A tryptophan set in a helix, with aspartates and isoleucines nearby, marks the site on this target, an NDRG family protein from Erysipelotrichaceae. The binder is a nanobody of 125 residues. All structures and binding effects described here are inferred by computation, and none has been observed experimentally.

Target sequence: MSSNLKNKIKLYFDQNWYDETIPDEVRERYDDEFESIIKEYKWNNVYPVLKDILINDCNDEASIVNWCHHFWDYALIYEYKVPNPEMLVAYLYSKVDIVNNSDAFDILDTIAISVLPINLMETPCYAANADPKIQHRIEDLKSGKIQF

Starting nanobody: QVQLQESGGGLVQAGGSLRLSCAASGRTSSILTYGWFRKAPGKEREFVAAISWRSGRTYYADSVKGRFAFSRDNAKNTVYLQMNSLKPEDTAVYYCVASLVRTLKVDLEKAYRYWGQGTQVTVSS

Backbone model:
Amino acid sequence: MSSNLKNKIKLYFDQNWYDETIPDEVRERYDDEFESIIKEYKWNNVYPVLKDILINDCNDEASIVNWCHHFWDYALIYEYKVPNPEMLVAYLYSKVDIVNNSDAFDILDTIAISVLPINLMETPCYAANADPKIQHRIEDLKSGKIQF
Amino acid sequence: QVQLQESGGGLVQAGGSLRLSCAASGRTSSILTYGWFRKAPGKEREFVAAISWRSGRTYYADSVKGRFAFSRDNAKNTVYLQMNSLKPEDTAVYYCVASLVRTLKVDLEKAYRYWGQGTQVTVSS
Repeated sequence: MSSNLKNKIKLYFDQNWYDETIPDEVRERYDDEFESIIKEYKWNNVYPVLKDILINDCNDEASIVNWCHHFWDYALIYEYKVPNPEMLVAYLYSKVDIVNNSDAFDILDTIAISVLPINLMETPCYAANADPKIQHRIEDLKSGKIQF
Repeated sequence: QVQLQESGGGLVQAGGSLRLSCAASGRTSSILTYGWFRKAPGKEREFVAAISWRSGRTYYADSVKGRFAFSRDNAKNTVYLQMNSLKPEDTAVYYCVASLVRTLKVDLEKAYRYWGQGTQVTVSS
């Protein structure tokens, strides 16, 4: 079941998010099909597989950023809950150099704002990577003091 | 970072028209979707309209279709909401919104990272 579920998810998460040849109608169908996976397997069983793909199958910055786009669009935008969201956010920032990659910054910041307890009306220009709690977790992950 | 500044709000009689403007500054070349949301007293914030920047495709809430028109001026990094045949129920604070990430779910608040401060539209009977 876990291996079968992982293969099903990878049909969507291995696609290049930036592929502009995919028509909007097809992207809408993919969204519906992924929601069916979540309904069949339940979110609590789907999320650990998404995390496994991120940690074990995304071997460079480009694949991590691609995973982030799928994760945001298929799940976070619909408010699926992420356990331990500060650790996810810190992990992403620990693996991706956002200083010289504005596209990576945009999706990582969008994920962070989506999962952290942030009021956008009070802090419309909030940058999650500057949060001291996130920065401390990034440092601990990079040094090996903690594991995701 | 992106900053959004709305203008053009005001008081108008029912049946009248108003044009809202939203000027964007900062990393504007990265914006993929602009939108408008509104908040009326005692109601939840609701989607009004969106425009996909690359395709020019527009989206409207059912309550405003045929009355509101979304447009853009690429040279000025500005978008407009033309509001015609205004009704008292259109009274609200209107927020310009922007997304830097691609999605087709343009009617969801979570799609939009950046929000303007809002401009008041009041439609009297």

Numbering runs sequentially along each chain and follows no antibody scheme. Substitutions are always in the binder, and the residues they contact are the target's. Each step is compared with the parent sequence, the best design up to that point.

The first step is A111L, at a CDR3 alanine that only grazes target W72 and I77. The result is a large predicted loss. The variant has no reliable pose, so its contacts are unknown, but there may be too little room here for leucine's branched side chain.

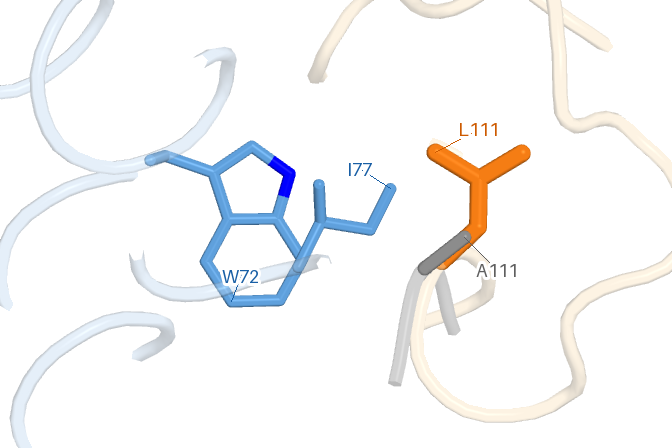
A111L near target W72 and I77, with the old side chain in gray, the new one in orange and target residues in blue, as in all close-ups. Here and below, any dashes link polar atoms that lie close in one sampled model; a bond that most other predictions lack is treated as absent in the text.

The next step combines R57H in CDR2 with L100R and L108K in CDR3. R57 forms a salt bridge with target D24, L100 rests against D106, and L108 lies on I77 and Y78. Predicted affinity rises. H57 makes no lasting contact, R100 adds a salt bridge to its packing on D106, and K108 keeps the leucine's partners. Binder R113 also gains packing on D109, and framework W115 on M121. Long, positive side chains plausibly suit this acidic surface, though no single substitution can be credited. All three enter the parent sequence.

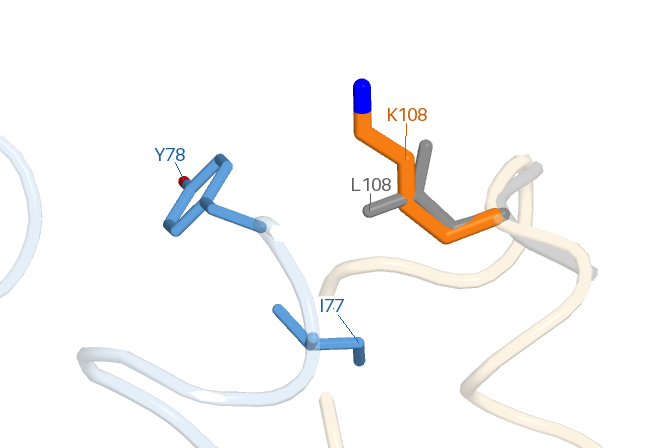
L108K beside target I77 and Y78.

K105Y replaces a CDR3 lysine that forms salt bridges with target D31 and D73, hydrogen-bonds to the D73 backbone, and packs on D31, I77 and Y78. This is expected to hurt badly. The tyrosine packs on and hydrogen-bonds to Y78 alone, and binder K110 loses I77. A neutral ring probably cannot replace a charge held between aspartates.

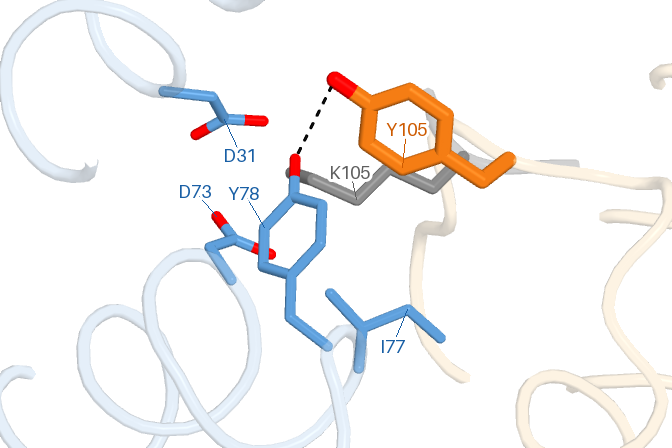
K105Y with target D31, D73, I77 and Y78.

T103D alters a CDR3 threonine that sits against target W72 and I77 and hydrogen-bonds to D73. Predicted affinity falls sharply, and no dependable pose emerges. Aspartate lacks threonine's hydroxyl and methyl, and its charge would likely repel D73.

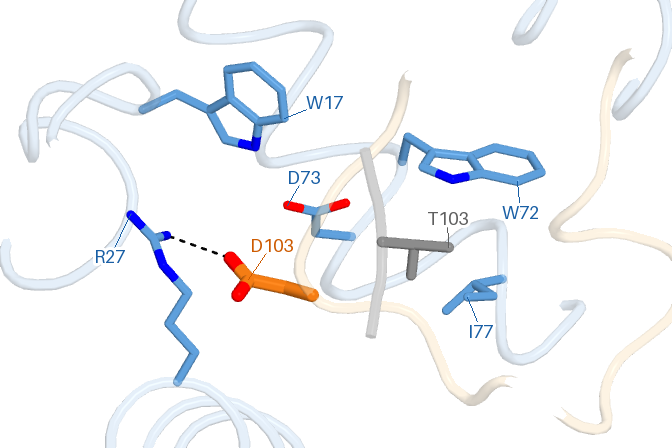
T103D among target W72, D73 and I77.

R27E, V101Y and L104I come together. Binder R27, in CDR1, brushes target S102, F105 and D106. In CDR3, V101 packs on W72, D106 and I107, and L104 on D24 and the target's own R27. The variant is predicted to bind far worse and cannot be placed with confidence. Crowding by the tyrosine or repulsion between the glutamate and D106 could contribute, but the effects cannot be separated.

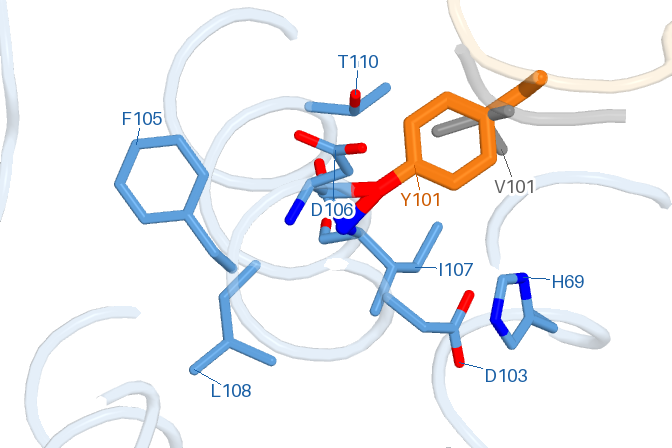
V101Y near target H69, D106, I107 and T110.

L104N changes only the leucine lying on target D24 and R27. It brings a predicted loss. The asparagine hydrogen-bonds to the D24 backbone, and binder R102 gains a hydrogen bond to the W17 backbone. These apparently do not repay the lost nonpolar packing.

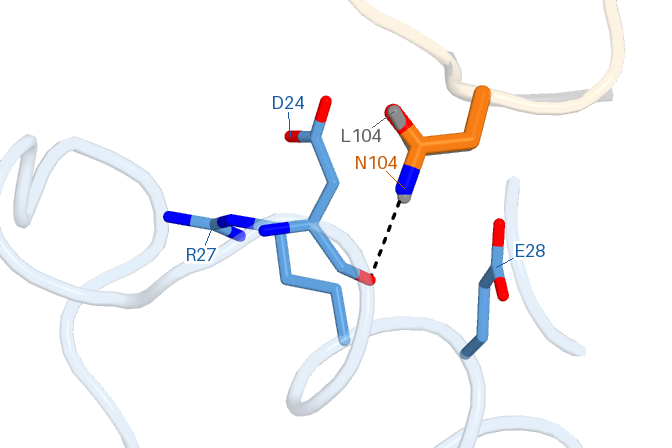
L104N with target D24, R27 and E28.

K105F returns to the lysine bridging target D31 and D73. Predicted affinity drops steeply. Phenylalanine still packs on D31, I77 and Y78, but the salt bridges and backbone hydrogen bond vanish, as does binder T103's hydrogen bond to D73. With the packing partners preserved, the result points to lysine's charged tip as the missing piece.

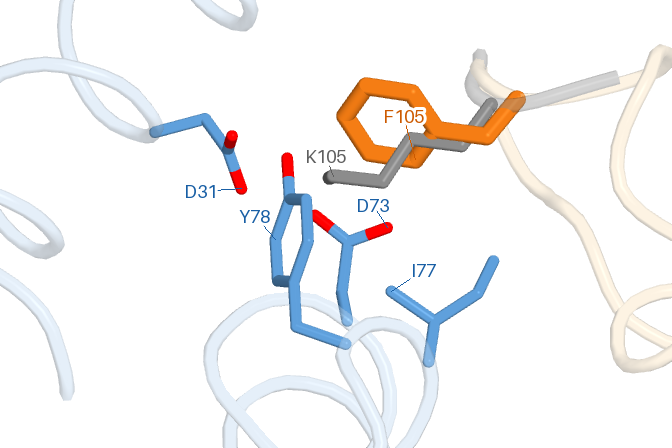
K105F with target D31, D73, I77 and Y78.

The following step makes R100F, T103A and L104V. R100 pairs with target D106, T103 touches W72, I77 and D73, and L104 rests on D24 and R27. Together they give a large predicted loss. F100 packs on D106 without a salt bridge, A103 has no stable partner, and V104 lies on R27 and E28. Binder L32 and R102 pick up W17, while V101 loses D106 and I107 and framework Y95 loses M121. The loop seems to shift as its polar anchors go.

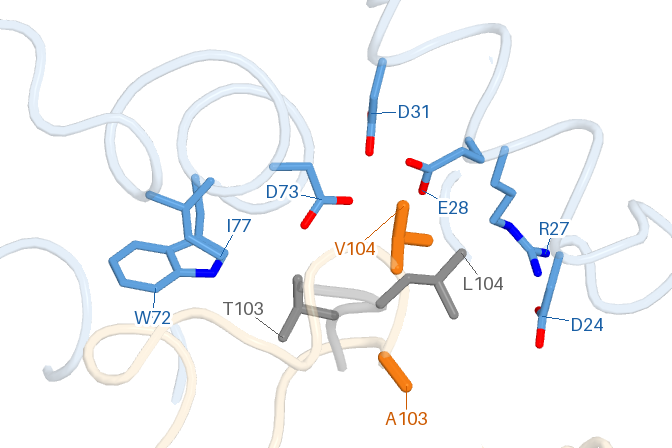
L104V and T103A with target R27, E28, W72, D73 and I77.

R54K, Y112I and Y114W are tried as a set. R54, in CDR2, forms a salt bridge with target E20. In CDR3, Y112 just reaches L120 and Y114 has no regular contact. The set is expected to hurt greatly, and it yields no trustworthy pose. The old contacts explain little, though the tyrosines may support the loop's shape.

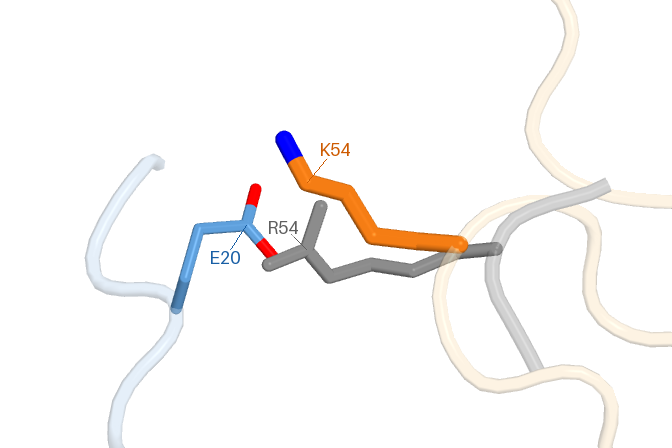
R54K near target E20.

Next come R54T, K105S and Y114W, replacing the arginine paired with target E20, the lysine paired with D31 and D73, and the tyrosine without a steady partner. The design is predicted to bind much worse. Neither T54 nor W114 holds a contact, and binder W115 leaves M121. S105 touches I77 and hydrogen-bonds to Y78 but engages neither aspartate. Given the single substitutions at 105, losing the lysine could be enough to explain this.

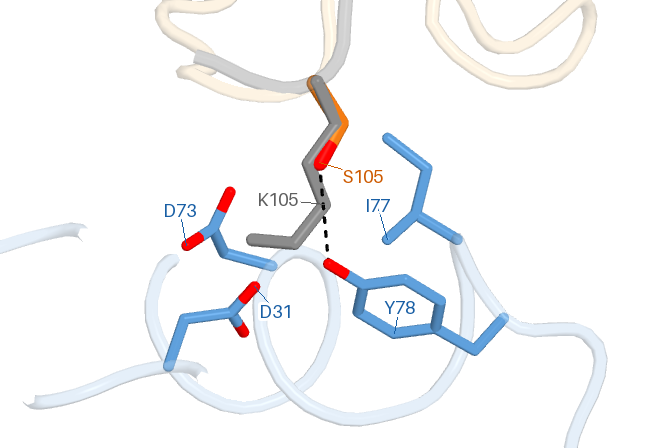
K105S with target D31, D73, I77 and Y78.

L104W puts a large ring in place of the leucine on target D24 and R27. Predicted affinity falls. Tryptophan packs on W17 and R27 and hydrogen-bonds to D24, but neighboring binder T103 loses its hydrogen bond to D73. The added bulk may nudge the loop out of position.

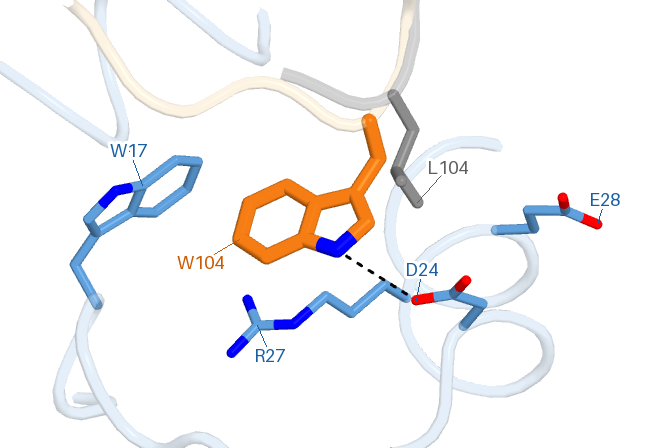
L104W with target W17, D24, R27 and E28.

Another step joins R27W, L104I and K105T. Binder R27 lightly touches target S102, F105 and D106, L104 lies on D24 and target R27, and K105 bridges D31 and D73. The outcome is a predicted loss. W27 packs on F105, I104 on D24, R27 and E28, and T105 on I77 and Y78, with a hydrogen bond to Y78. The new packing may soften the loss of the salt bridges, but its share cannot be isolated.

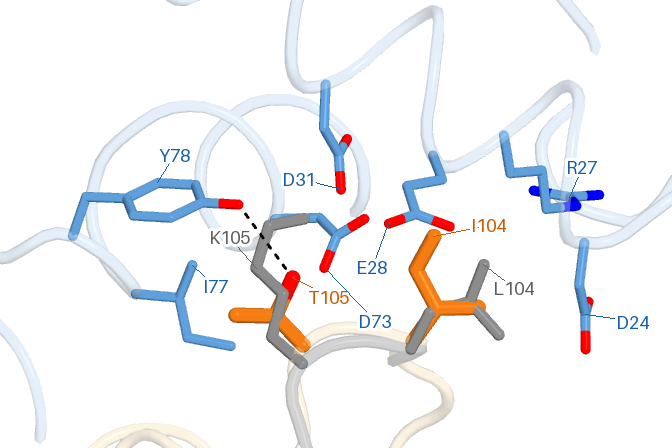
K105T and L104I with target D24, R27, E28, D31, D73, I77 and Y78.

R27L, R100I and L104Y replace the arginine skimming target S102, F105 and D106, the arginine paired with D106, and the leucine on D24 and R27. This combination is expected to hurt severely. L27 has no persistent contact, I100 only packs on D106, and Y104 moves to E28 and D31, hydrogen-bonding to the latter. Binder V101 trades D106 for T110 and R102 gains W17, while T103 loses W72 and Y95 loses M121. Lost charge pairing and a displaced loop are both plausible causes.

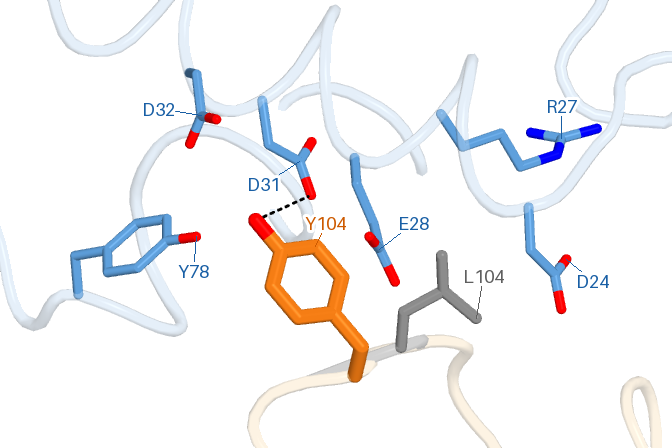
L104Y with target D24, R27, E28 and D31.

K105D reverses the charge of the lysine between target D31 and D73. The predicted loss is large. The aspartate touches I77 and hydrogen-bonds to Y78, but it sits close to D31, where repulsion probably replaces attraction. Binder R102 gains W17, while Y95 and R113 lose packing on M121 and D109, respectively.

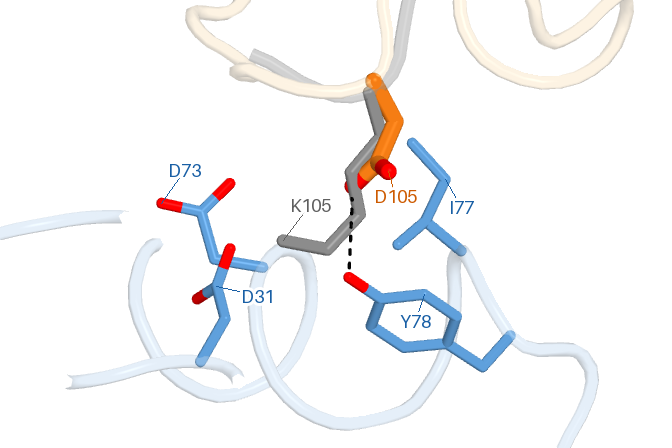
K105D with target D31, D73, I77 and Y78.

Y112R changes the CDR3 tyrosine that has only glancing contact with target L120. The variant is predicted to bind far worse, with no convincing pose. So faint a contact does not explain this, and the ring may instead help organize the binder's own loop.

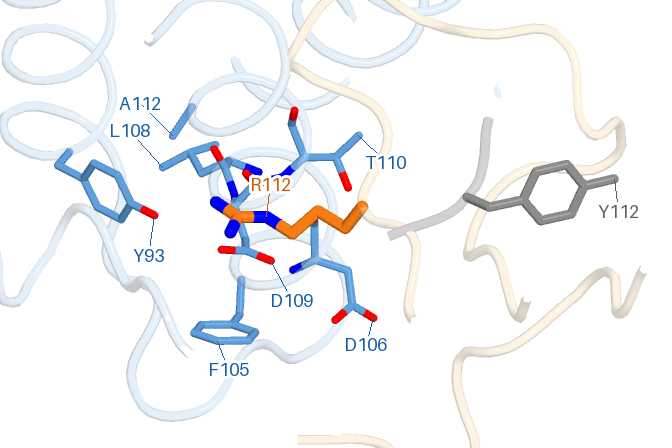
Y112R, laid onto the parent sequence's pose, near target F105, D106, D109 and T110.

K110R, R113P and Y114T all fall in CDR3. K110 lies on target I77 and E79, and Y114 has no steady partner. R113 packs on D109, I113 and L120, forms a salt bridge with D109, and hydrogen-bonds to the backbones of P124 and Y126. Predicted affinity falls a long way, and the pose becomes uncertain. Proline cannot make arginine's polar contacts and constrains the backbone, making it a likely but unproven cause.

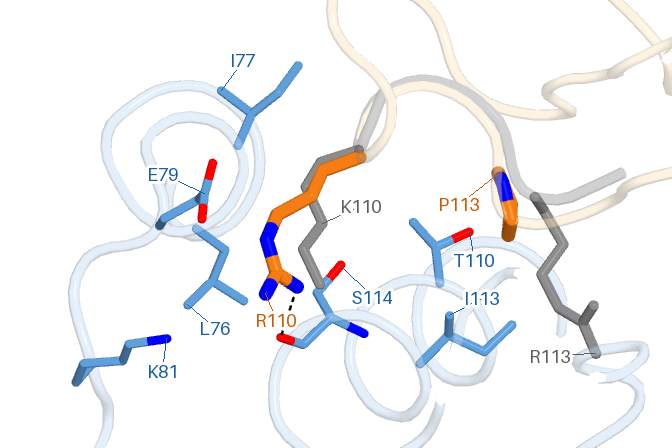
K110R and R113P with target I77, E79, I113 and S114.

R54D reverses the charge of the CDR2 arginine paired with target E20. This is expected to help. D54 makes no consistent contact, and binder R113 loses its hydrogen bond to the P124 backbone. The contacts do not explain the gain, though they suggest that the E20 salt bridge is dispensable. D54 joins the parent sequence.

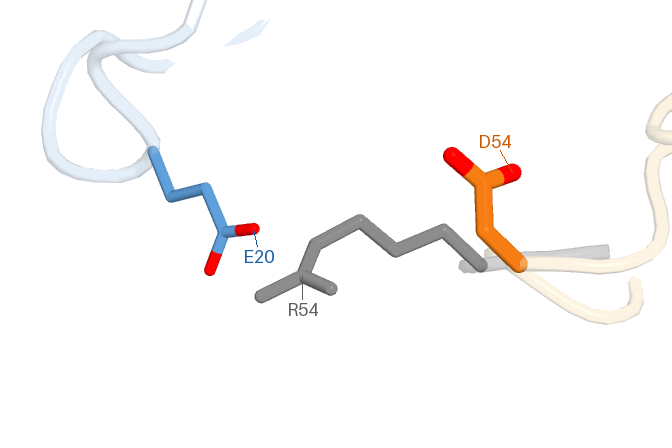
R54D near target E20.

K110L replaces the lysine lying along target I77 and E79. It produces a large predicted loss. Leucine keeps both partners and binder R102 gains packing on target R27, but T103 loses packing on I77 and K105 on D31. The lysine's length or its charge near E79 may help seat the loop.

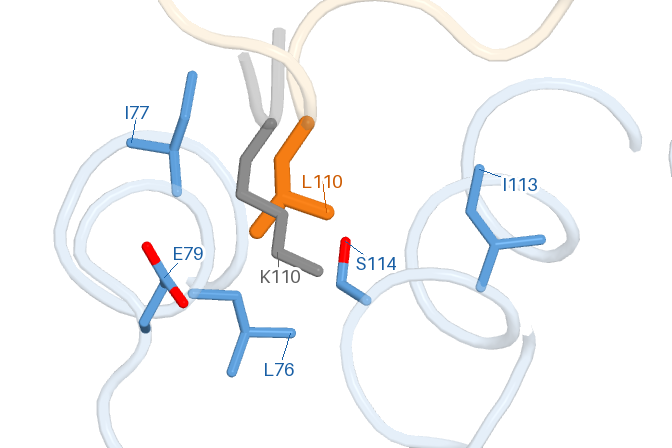
K110L with target I77, E79, I113 and S114.

The best design overall carries R54D, R57H, L100R and L108K. It is predicted to bind far better than the starting nanobody, with a confidently modelled interface.

Final sequence: QVQLQESGGGLVQAGGSLRLSCAASGRTSSILTYGWFRKAPGKEREFVAAISWDSGHTYYADSVKGRFAFSRDNAKNTVYLQMNSLKPEDTAVYYCVASRVRTLKVDKEKAYRYWGQGTQVTVSS

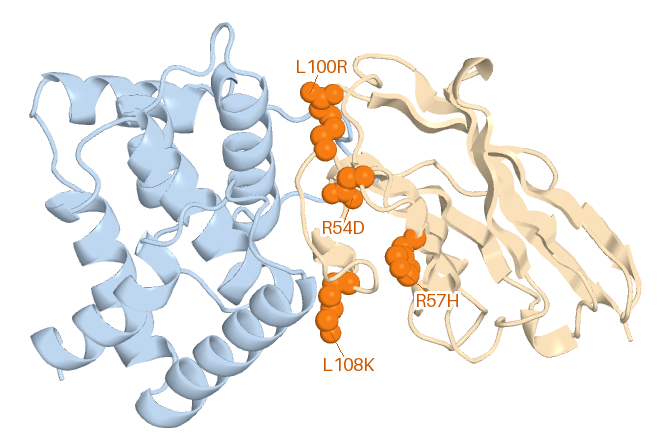
The final complex, with the target in pale blue, the binder in pale orange and side chains that differ from the start as orange spheres.

The predictions favor a binder whose CDR3 brings positive charges to this acidic site while covering target W72 and I77. The clearest preference is for lysine at binder 105, reaching target D31 and D73. Lysine is also favored over leucine at 110, beside E79. In the final model, binder R27 and R100 pair with D106, R102 with D24, and R113 with D109, while K108 lies on I77 and Y78, although none of these is tested alone.

Among the charges, the predictions favor compact side chains: V101 against target W72 and I107, T103 with its hydrogen bond to D73, a medium-sized leucine at 104, and alanine at 111. Binder Y112 is worth keeping despite its slight contact, whereas the CDR2 salt bridges appear unnecessary. The changes to avoid are acids at 103 or 105, neutral replacements for K105, extra bulk at 104 or 111, and trading leucine's packing at 104 for a small polar group.